The target is a Bacillota protein containing a peptidase S24/S26A/S26B/S26C domain. The site considered here combines a strand near its N-terminus, the helix that follows, and neighbouring strands and loops.

Target sequence: MDHEIPVRIVDNQEYMKVVRSILEEGKEVPLVVTGNSMMPFLIGRRDQVLIKRIERPLKKGDIAFFQRENGQYIMHRIHFMRKDDRTGENQFYFIGDGQKNIEGPIKETRIFGVITGVLRKGKYLDEHTFTWRFFENIWRYVIPFRPLIIKIYSLFKR

The starting design is a 63-residue minibinder: MKMEEVIEELKKFEPEEIIIPKHPTEDGGYTLLAILFMKDGRRRLFEFYFDKDGNLIKYREYN

This is the structural model for those sequences.
Amino acid sequence: MDHEIPVRIVDNQEYMKVVRSILEEGKEVPLVVTGNSMMPFLIGRRDQVLIKRIERPLKKGDIAFFQRENGQYIMHRIHFMRKDDRTGENQFYFIGDGQKNIEGPIKETRIFGVITGVLRKGKYLDEHTFTWRFFENIWRYVIPFRPLIIKIYSLFKR
Amino acid sequence: MKMEEVIEELKKFEPEEIIIPKHPTEDGGYTLLAILFMKDGRRRLFEFYFDKDGNLIKYREYN
């Protein structure tokens, strides 16, 4: 009887390929935040996100996962949406919470997951949490003031 | 319990393959997100938290 089971240590891009397939099963999947593009809402190496497949219409303020045409997997916040005049399809425009540049249009078919919660220092944050609601509903409107707000926030970060 | 011991325990579920992204944490520890590809086509997902000394402190299975 063969008990040799392959075990592979993988990078984040390879992991996201697997995550995408698991989401299609309807399972919730954790992901450790590793970058700073969603700072200050998400802090790399401190926070984890919980991801689910899309089961409701996406809205402004959702943090979603999409795949760029070059194959990269990206997690950013939906800034706004528009319908394509020619096809009627939804087009999504994303921005990281710590960034100034909007990325889009992204076709809905490239978006495969949305976060439903954050695990931070053993505590769970979701849509009922003030911090979540602030970043979901306010943060996208304060782009010119983000550097100042981030500066103030970092004074309380350790 | 060490990472190598955790992997050997996961093999007792007899998956076809195990994939592990490993992520350092701020406190010097790390997290393993182990994905087991089961023979029946299911995927099981475990998360293990290790302290800075490499000892397992908690884990959970996601469903």

The binder's first strand pairs with the target's backbone at Pro6, Arg8 and Val10. Its other strands cover the target helix around Tyr15, Val18 and Ile22 and reach across to target Pro30. All structures and binding effects described here are predictions; none come from measurements. Each variant makes one or two swaps in the running best, which is initially the starting design.

Variant 1 swaps binder Pro15 to Tyr and Tyr62 to Trp. The loop proline touches target Ile5, while the fourth-strand tyrosine lies against target Pro30 and Leu50. Is this predicted to be a worse binder than the running best?

Result: Yes, it is predicted to bind worse. No reliable bound arrangement emerges. The larger rings may fit poorly, but neither swap can be singled out.

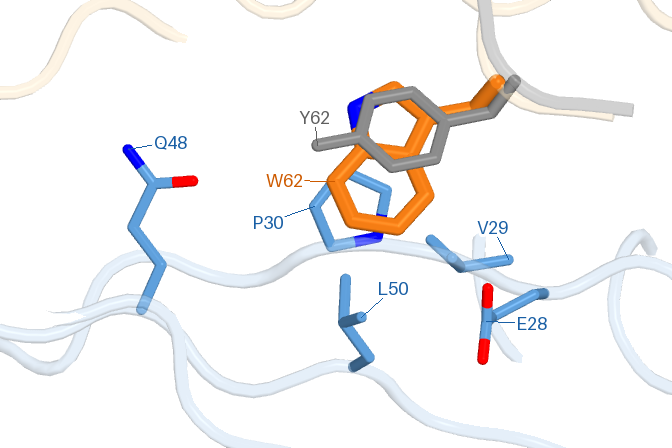
Tyr62 to Trp, overlaid on the earlier pose, with the old side chain gray, the new one orange, and target residues including Pro30 and Leu50 blue. Only one of the repeated predictions is pictured each time, with dashes for its possible hydrogen bonds; only those that persist from model to model count as bonds in the text.

Variant 2 swaps Leu45 to Glu in the binder's third strand, where leucine rests on target Val29 and Pro30. Which is predicted to bind more tightly, the variant or the running best?

Result: Neither; they look equivalent, and the swap is not kept. Glutamate only grazes target Pro30. Contacts shift elsewhere, and a new backbone hydrogen bond from binder Lys22 to target Val10 may help offset the losses.

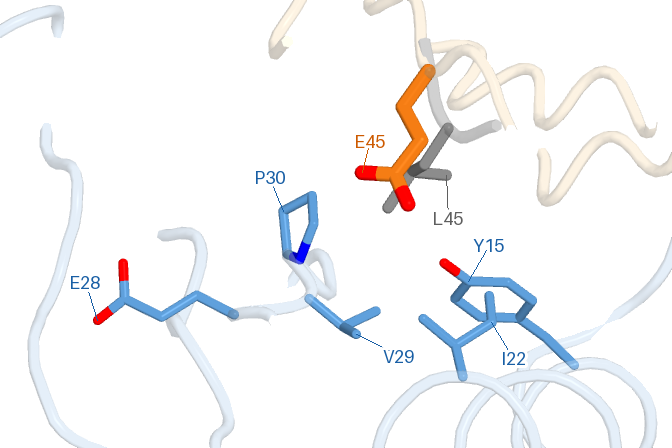
Leu45 to Glu beside target Ile22, Val29 and Pro30.

Variant 3 swaps binder Ile20 to Lys and Leu33 to Arg. The first-strand isoleucine touches target Val7 and Ile9 and makes backbone hydrogen bonds with target Arg8 and Val10. The second-strand leucine meets target Tyr15 and Pro30. Gain, loss or no change?

Result: A large predicted loss. The binder has no dependable placement, plausibly because two positive charges now occupy largely hydrophobic surroundings.

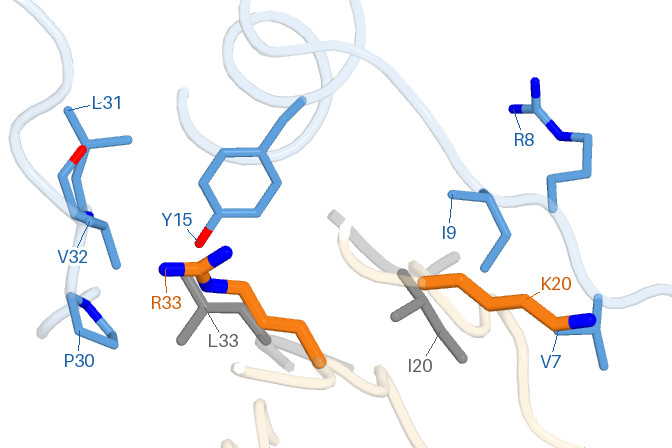
Ile20 to Lys and Leu33 to Arg, overlaid on the earlier pose near target Val7, Ile9, Tyr15 and Pro30.

Variant 4 swaps Glu17 to Ala in the binder's first strand, where glutamate forms a salt bridge with target Arg8. Any binding benefit?

Result: None. It is a severe predicted liability, leaving the bound arrangement uncertain. Alanine cannot form the charge pair, which probably helps hold the two strands in register.

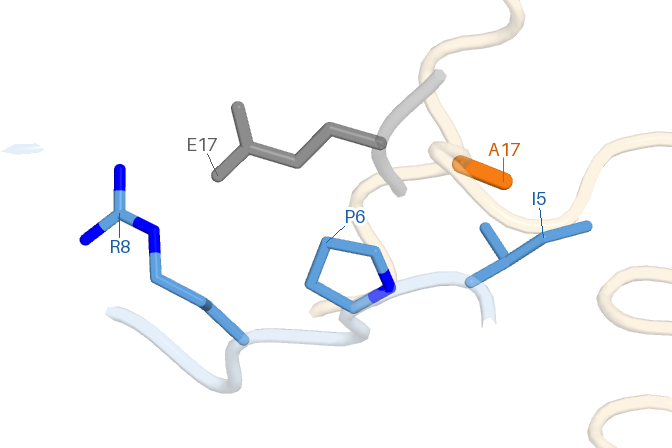
Glu17 to Ala, overlaid on the earlier pose near target Ile5, Pro6 and Arg8.

Variant 5 swaps Arg43 to Lys in the binder's third strand. Arginine lies against the target helix, hydrogen bonding to Ser21, touching Ile22 and forming a salt bridge with Glu25. Does the swap make a worse binder?

Result: No, it is predicted to bind far better and becomes the running best. Lysine gives up target Ser21, keeps Ile22 and Glu25, and adds a backbone hydrogen bond with target Lys27. Elsewhere, binder Lys22 bonds to the backbone of target Val10, and binder His23 reaches target Thr34. The slimmer cation may let the whole sheet settle more comfortably.

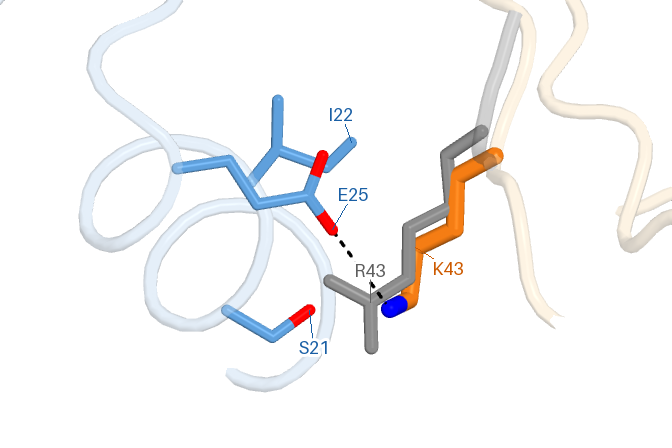
Arg43 to Lys beside target Ser21, Ile22 and Glu25.

Variant 6 swaps binder Lys22 to Val and Leu33 to Ile. The first-strand lysine touches target Ile9 and pairs with the backbone of target Val10, while the leucine meets target Tyr15 and Pro30. Which should bind more tightly, variant or running best?

Result: The running best, by prediction. Isoleucine keeps both partners, but valine only brushes its two and loses the hydrogen bond. Looser strand pairing could be responsible, though the swaps are not separated.

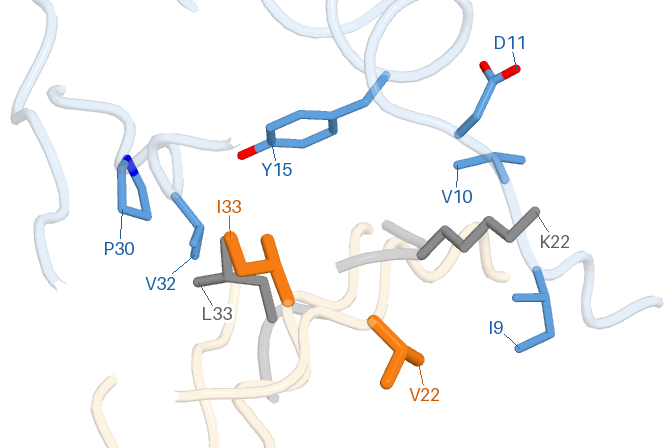
Lys22 to Val and Leu33 to Ile near target Ile9, Val10, Tyr15 and Pro30.

Variant 7 swaps Glu47 to Phe in the binder's third strand, where glutamate hydrogen bonds to target Gln48. Gain, loss or no change?

Result: A predicted loss. The ring lies against target Pro30 and Gln48 but cannot make that hydrogen bond, and binder Glu26 loses its backbone bond to target Arg45. The added packing apparently falls short of compensating here.

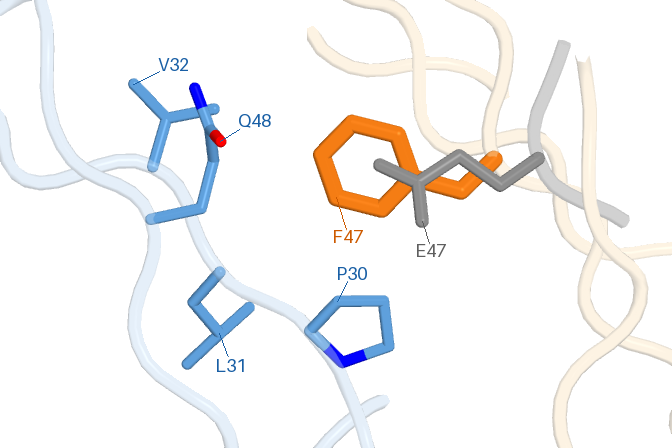
Glu47 to Phe beside target Pro30, Val32 and Gln48.

Variant 8 swaps Pro15 to Ile and Glu26 to Tyr, both in binder loops. Proline touches target Ile5, and glutamate holds target Arg45 through a salt bridge and a backbone hydrogen bond. Any binding benefit?

Result: None; the pair is a predicted liability. Isoleucine still reaches target Ile5, but tyrosine finds no lasting partner. Releasing target Arg45 is a plausible cost, although replacing proline may also matter.

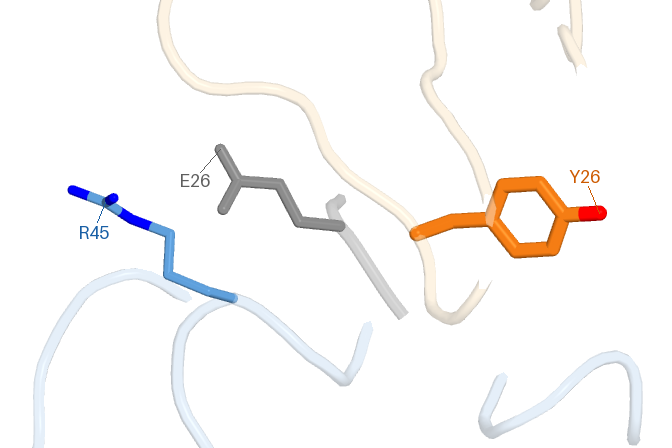
Glu26 to Tyr near target Arg45.

Variant 9 swaps binder Lys11 to Tyr and Arg60 to Tyr. The helix lysine leans on target Ile5, and the fourth-strand arginine skims target Glu28. Is the variant a worse binder than the running best?

Result: Yes, its predicted binding is weaker. Binder Tyr11 touches target Val7 instead, while Tyr60 makes no persistent contact. Removing two positive charges might hurt, but the contacts offer no clear explanation.

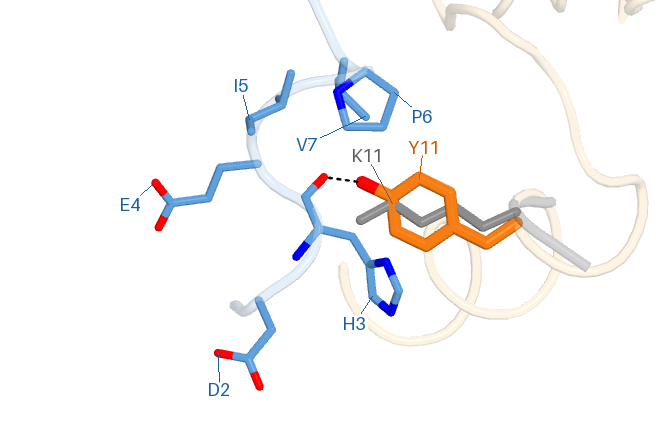
Lys11 to Tyr beside target residues Asp2 through Val7.

Variant 10 swaps binder Lys43 to Arg and Glu47 to Thr. Lysine engages target Ile22, Glu25 and Lys27, and glutamate bonds to target Gln48. Which is modelled to bind more tightly, variant or running best?

Result: The running best. Arginine trades the bond with target Lys27 for one with Ser21. Threonine hardly reaches target Gln48, which binder Tyr49 now takes up. Variant 5 suggests that restoring arginine contributes to the decline.

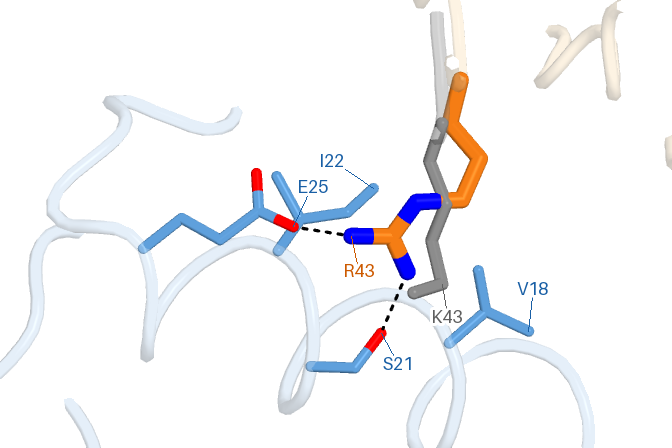
Lys43 to Arg beside target Ser21, Ile22 and Glu25.

Variant 11 swaps binder Lys22 to Tyr and Asp27 to Gln. Lysine meets target Ile9 and Val10, while the loop aspartate touches target Lys121. Gain, loss or no change?

Result: No real change in predicted binding, so neither swap is kept. Tyrosine preserves the Ile9 packing and Val10 backbone bond on the target, which may explain its tolerance. Glutamine loses steady contact at little apparent cost.

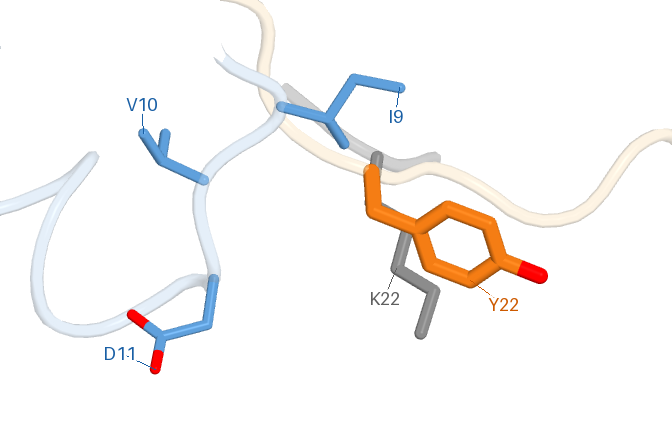
Lys22 to Tyr beside target Ile9, Val10 and Asp11.

Variant 12 swaps Thr31 to Ile in the binder's second strand, where threonine lightly brushes target Val32 and Gln48. Any binding benefit?

Result: No benefit and no harm are predicted, and threonine stays. Isoleucine settles against target Val32, but binder Lys22 loses its contacts and His23 leaves target Thr34. Gains and losses may cancel.

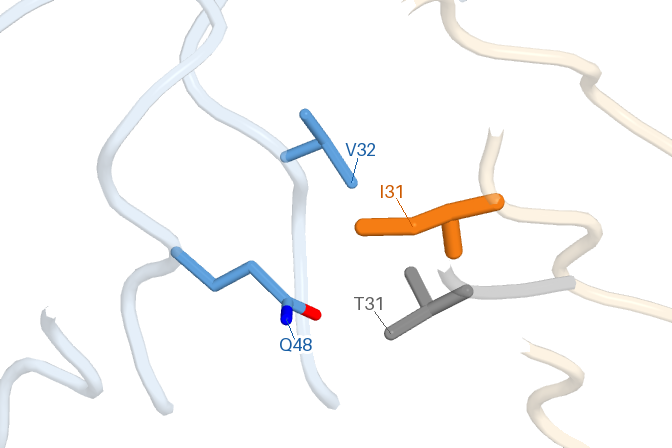
Thr31 to Ile beside target Val32 and Gln48.

Variant 13 swaps Ile7 to Leu in the binder's helix and Ile20 to Leu in its first strand. Both isoleucines touch target Val7, and the second also pairs with the target backbone. Does this make a worse binder?

Result: Yes, it is predicted to bind worse. Binder Leu7 loses steady contact, while Leu20 keeps its partners and adds target Ile9. Shape may matter, since isoleucine branches nearer the backbone and favors strands, but either swap could be responsible.

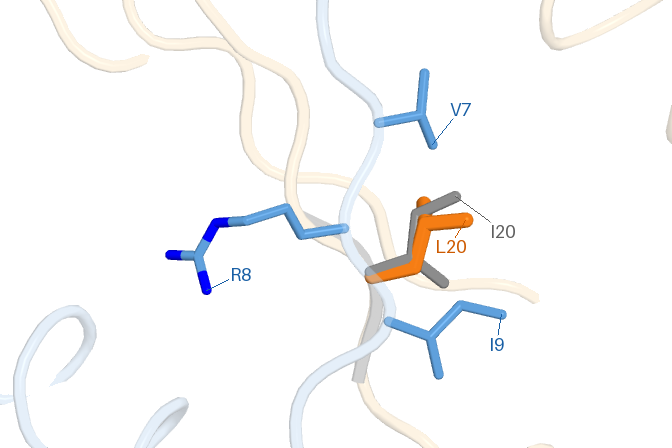
Ile20 to Leu beside target Val7, Arg8 and Ile9.

Variant 14 swaps binder Lys11 to Met and Pro15 to Phe, replacing two residues that rest on target Ile5. Which is expected to bind more tightly, variant or running best?

Result: The running best, by a wide predicted margin. The variant cannot be placed reliably. Every variant replacing binder Pro15 has fared worse, hinting that its rigidity shapes the loop, though each carries a second swap.

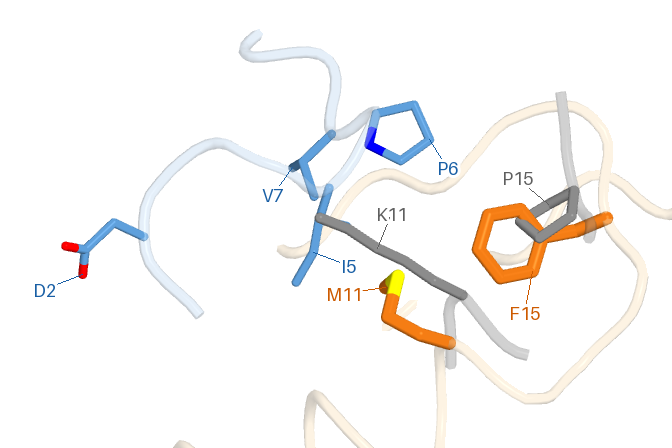
Lys11 to Met and Pro15 to Phe, overlaid on the earlier pose near target Ile5, Pro6 and Val7.

Variant 15 swaps Ile18 to Tyr in the binder's first strand. Isoleucine touches target Val7 and makes backbone hydrogen bonds with target Pro6 and Arg8. Gain, loss or no change?

Result: A large predicted loss, with no trustworthy bound structure. Tyrosine is probably too bulky to fit while the backbones remain paired.

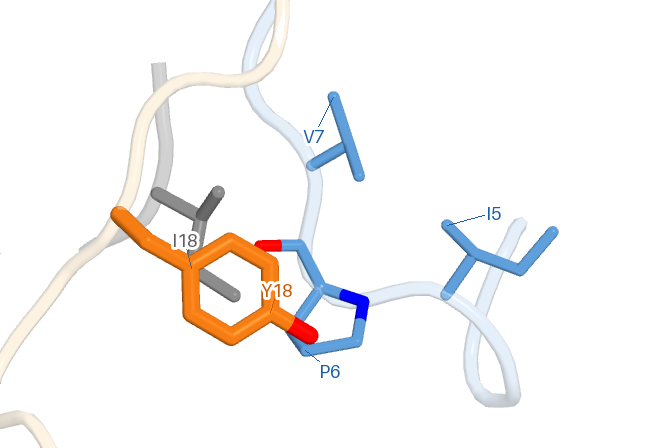
Ile18 to Tyr, overlaid on the earlier pose near target Ile5, Pro6 and Val7.

Variant 16 swaps binder Pro21 to Leu and Glu47 to Phe. The first-strand proline sits against target Tyr15, and glutamate bonds to target Gln48. Any binding benefit?

Result: Yes, a predicted benefit, and both swaps enter the running best. Leucine touches target Asp11 and Tyr15, while phenylalanine covers target Pro30, Gln48 and Leu119. Only Leu21 distinguishes this binder from variant 7, so it makes the difference when Phe47 is present. It may relax the strand and improve the sheet's fit; whether Phe47 now helps is unresolved.

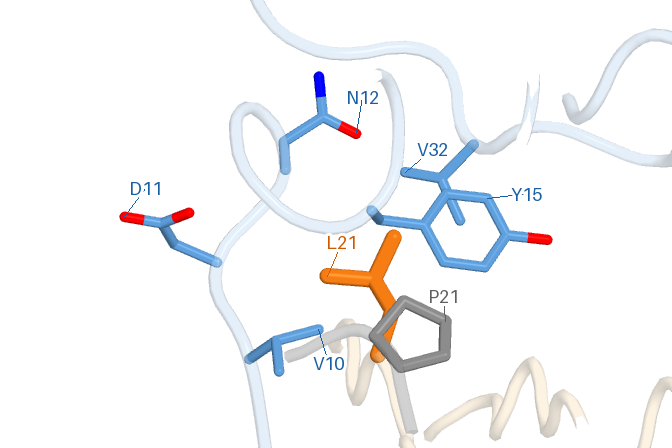
Pro21 to Leu beside target Val10, Asp11 and Tyr15.

Variant 17 swaps binder Met3 to Leu and Tyr62 to Glu. The helix methionine grazes target Ile9, and tyrosine covers target Pro30 and Leu50. Is this a worse binder than the running best?

Result: Yes, predicted binding weakens. Leucine has no stable contact, and glutamate keeps only target Pro30. Replacing a ring with a charge on this hydrophobic patch is a likely cause, though it is not tested alone.

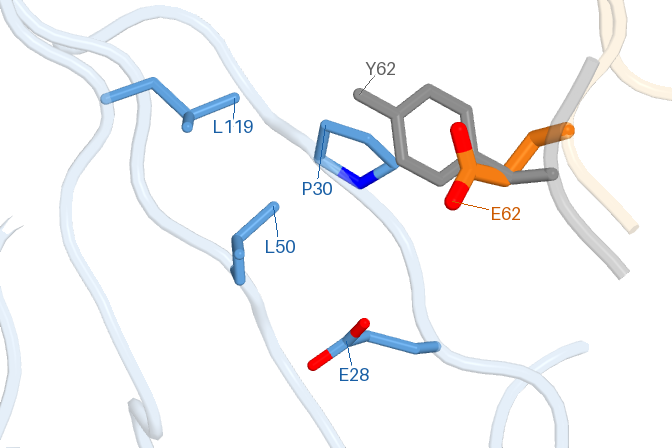
Tyr62 to Glu near target Glu28, Pro30, Leu50 and Leu119.

Variant 18 swaps binder His23 to Ser and Tyr62 to Phe. The first-strand histidine meets target Val32 and Thr34, and tyrosine covers target Pro30 and Leu50. Which is predicted to bind more tightly, variant or running best?

Result: Neither; they look equivalent, and the running best stands. Serine only skims target Val32, while phenylalanine keeps tyrosine's partners and adds target Leu119. The hydroxyl seems dispensable, although the swaps could offset each other.

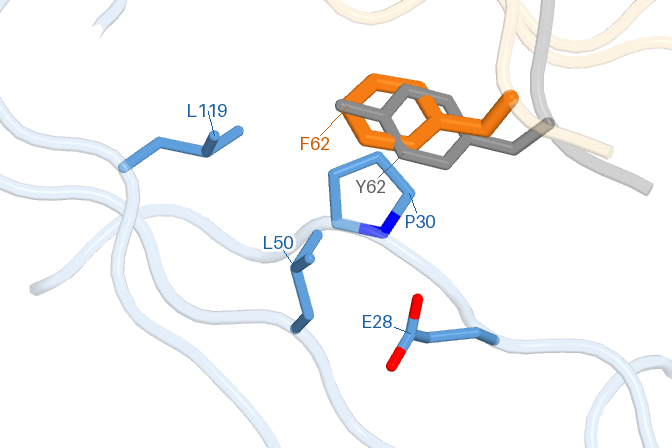
Tyr62 to Phe near target Pro30, Leu50 and Leu119.

The overall best is variant 16, carrying Pro21 to Leu, Arg43 to Lys and Glu47 to Phe. It is predicted to bind far better than the starting design, with a confidently modelled interface.

Final sequence: MKMEEVIEELKKFEPEEIIILKHPTEDGGYTLLAILFMKDGRKRLFFFYFDKDGNLIKYREYN

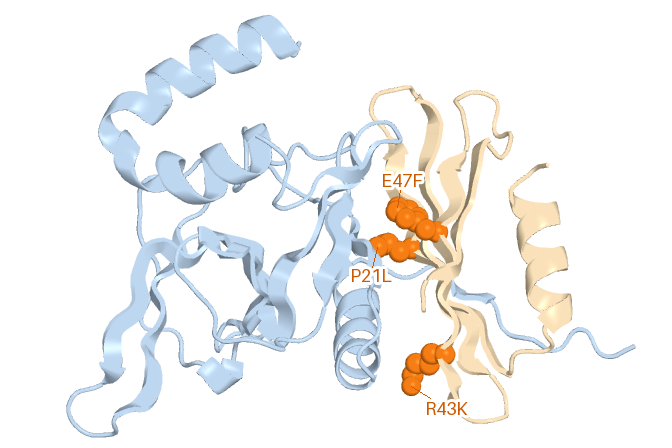
The whole final complex, with the target pale blue, the binder pale orange and the side chains that differ from the start as orange spheres.

The predictions favor a binder that pairs a strand with the target's Pro6 to Val10 stretch. That strand does best with an acid at binder position 17 facing target Arg8, and with isoleucines at 18 and 20 against target Val7. Binder Ile7, Lys11 and Pro15 cover target Val7 and Ile5 and look worth preserving, though the evidence comes from paired swaps.

Against the target helix, the favored design presents hydrophobic Leu21 and Leu33, alongside the untested Ile35 and Phe37. Lysine is clearly preferred to arginine at binder position 43, opposite target Glu25. A Tyr or Phe ring at binder position 62 suits target Pro30 and Leu50, whereas binder Phe47 is supported only together with Leu21.

The predictions argue against removing the acid at binder position 17 or forcing a large ring into 18. Paired swaps also caution against charges at binder positions 20, 33 and 62, and against giving up Glu26's contact with target Arg45. Binder positions 31 and 45 are more forgiving, each accepting a chemically different side chain with little predicted change.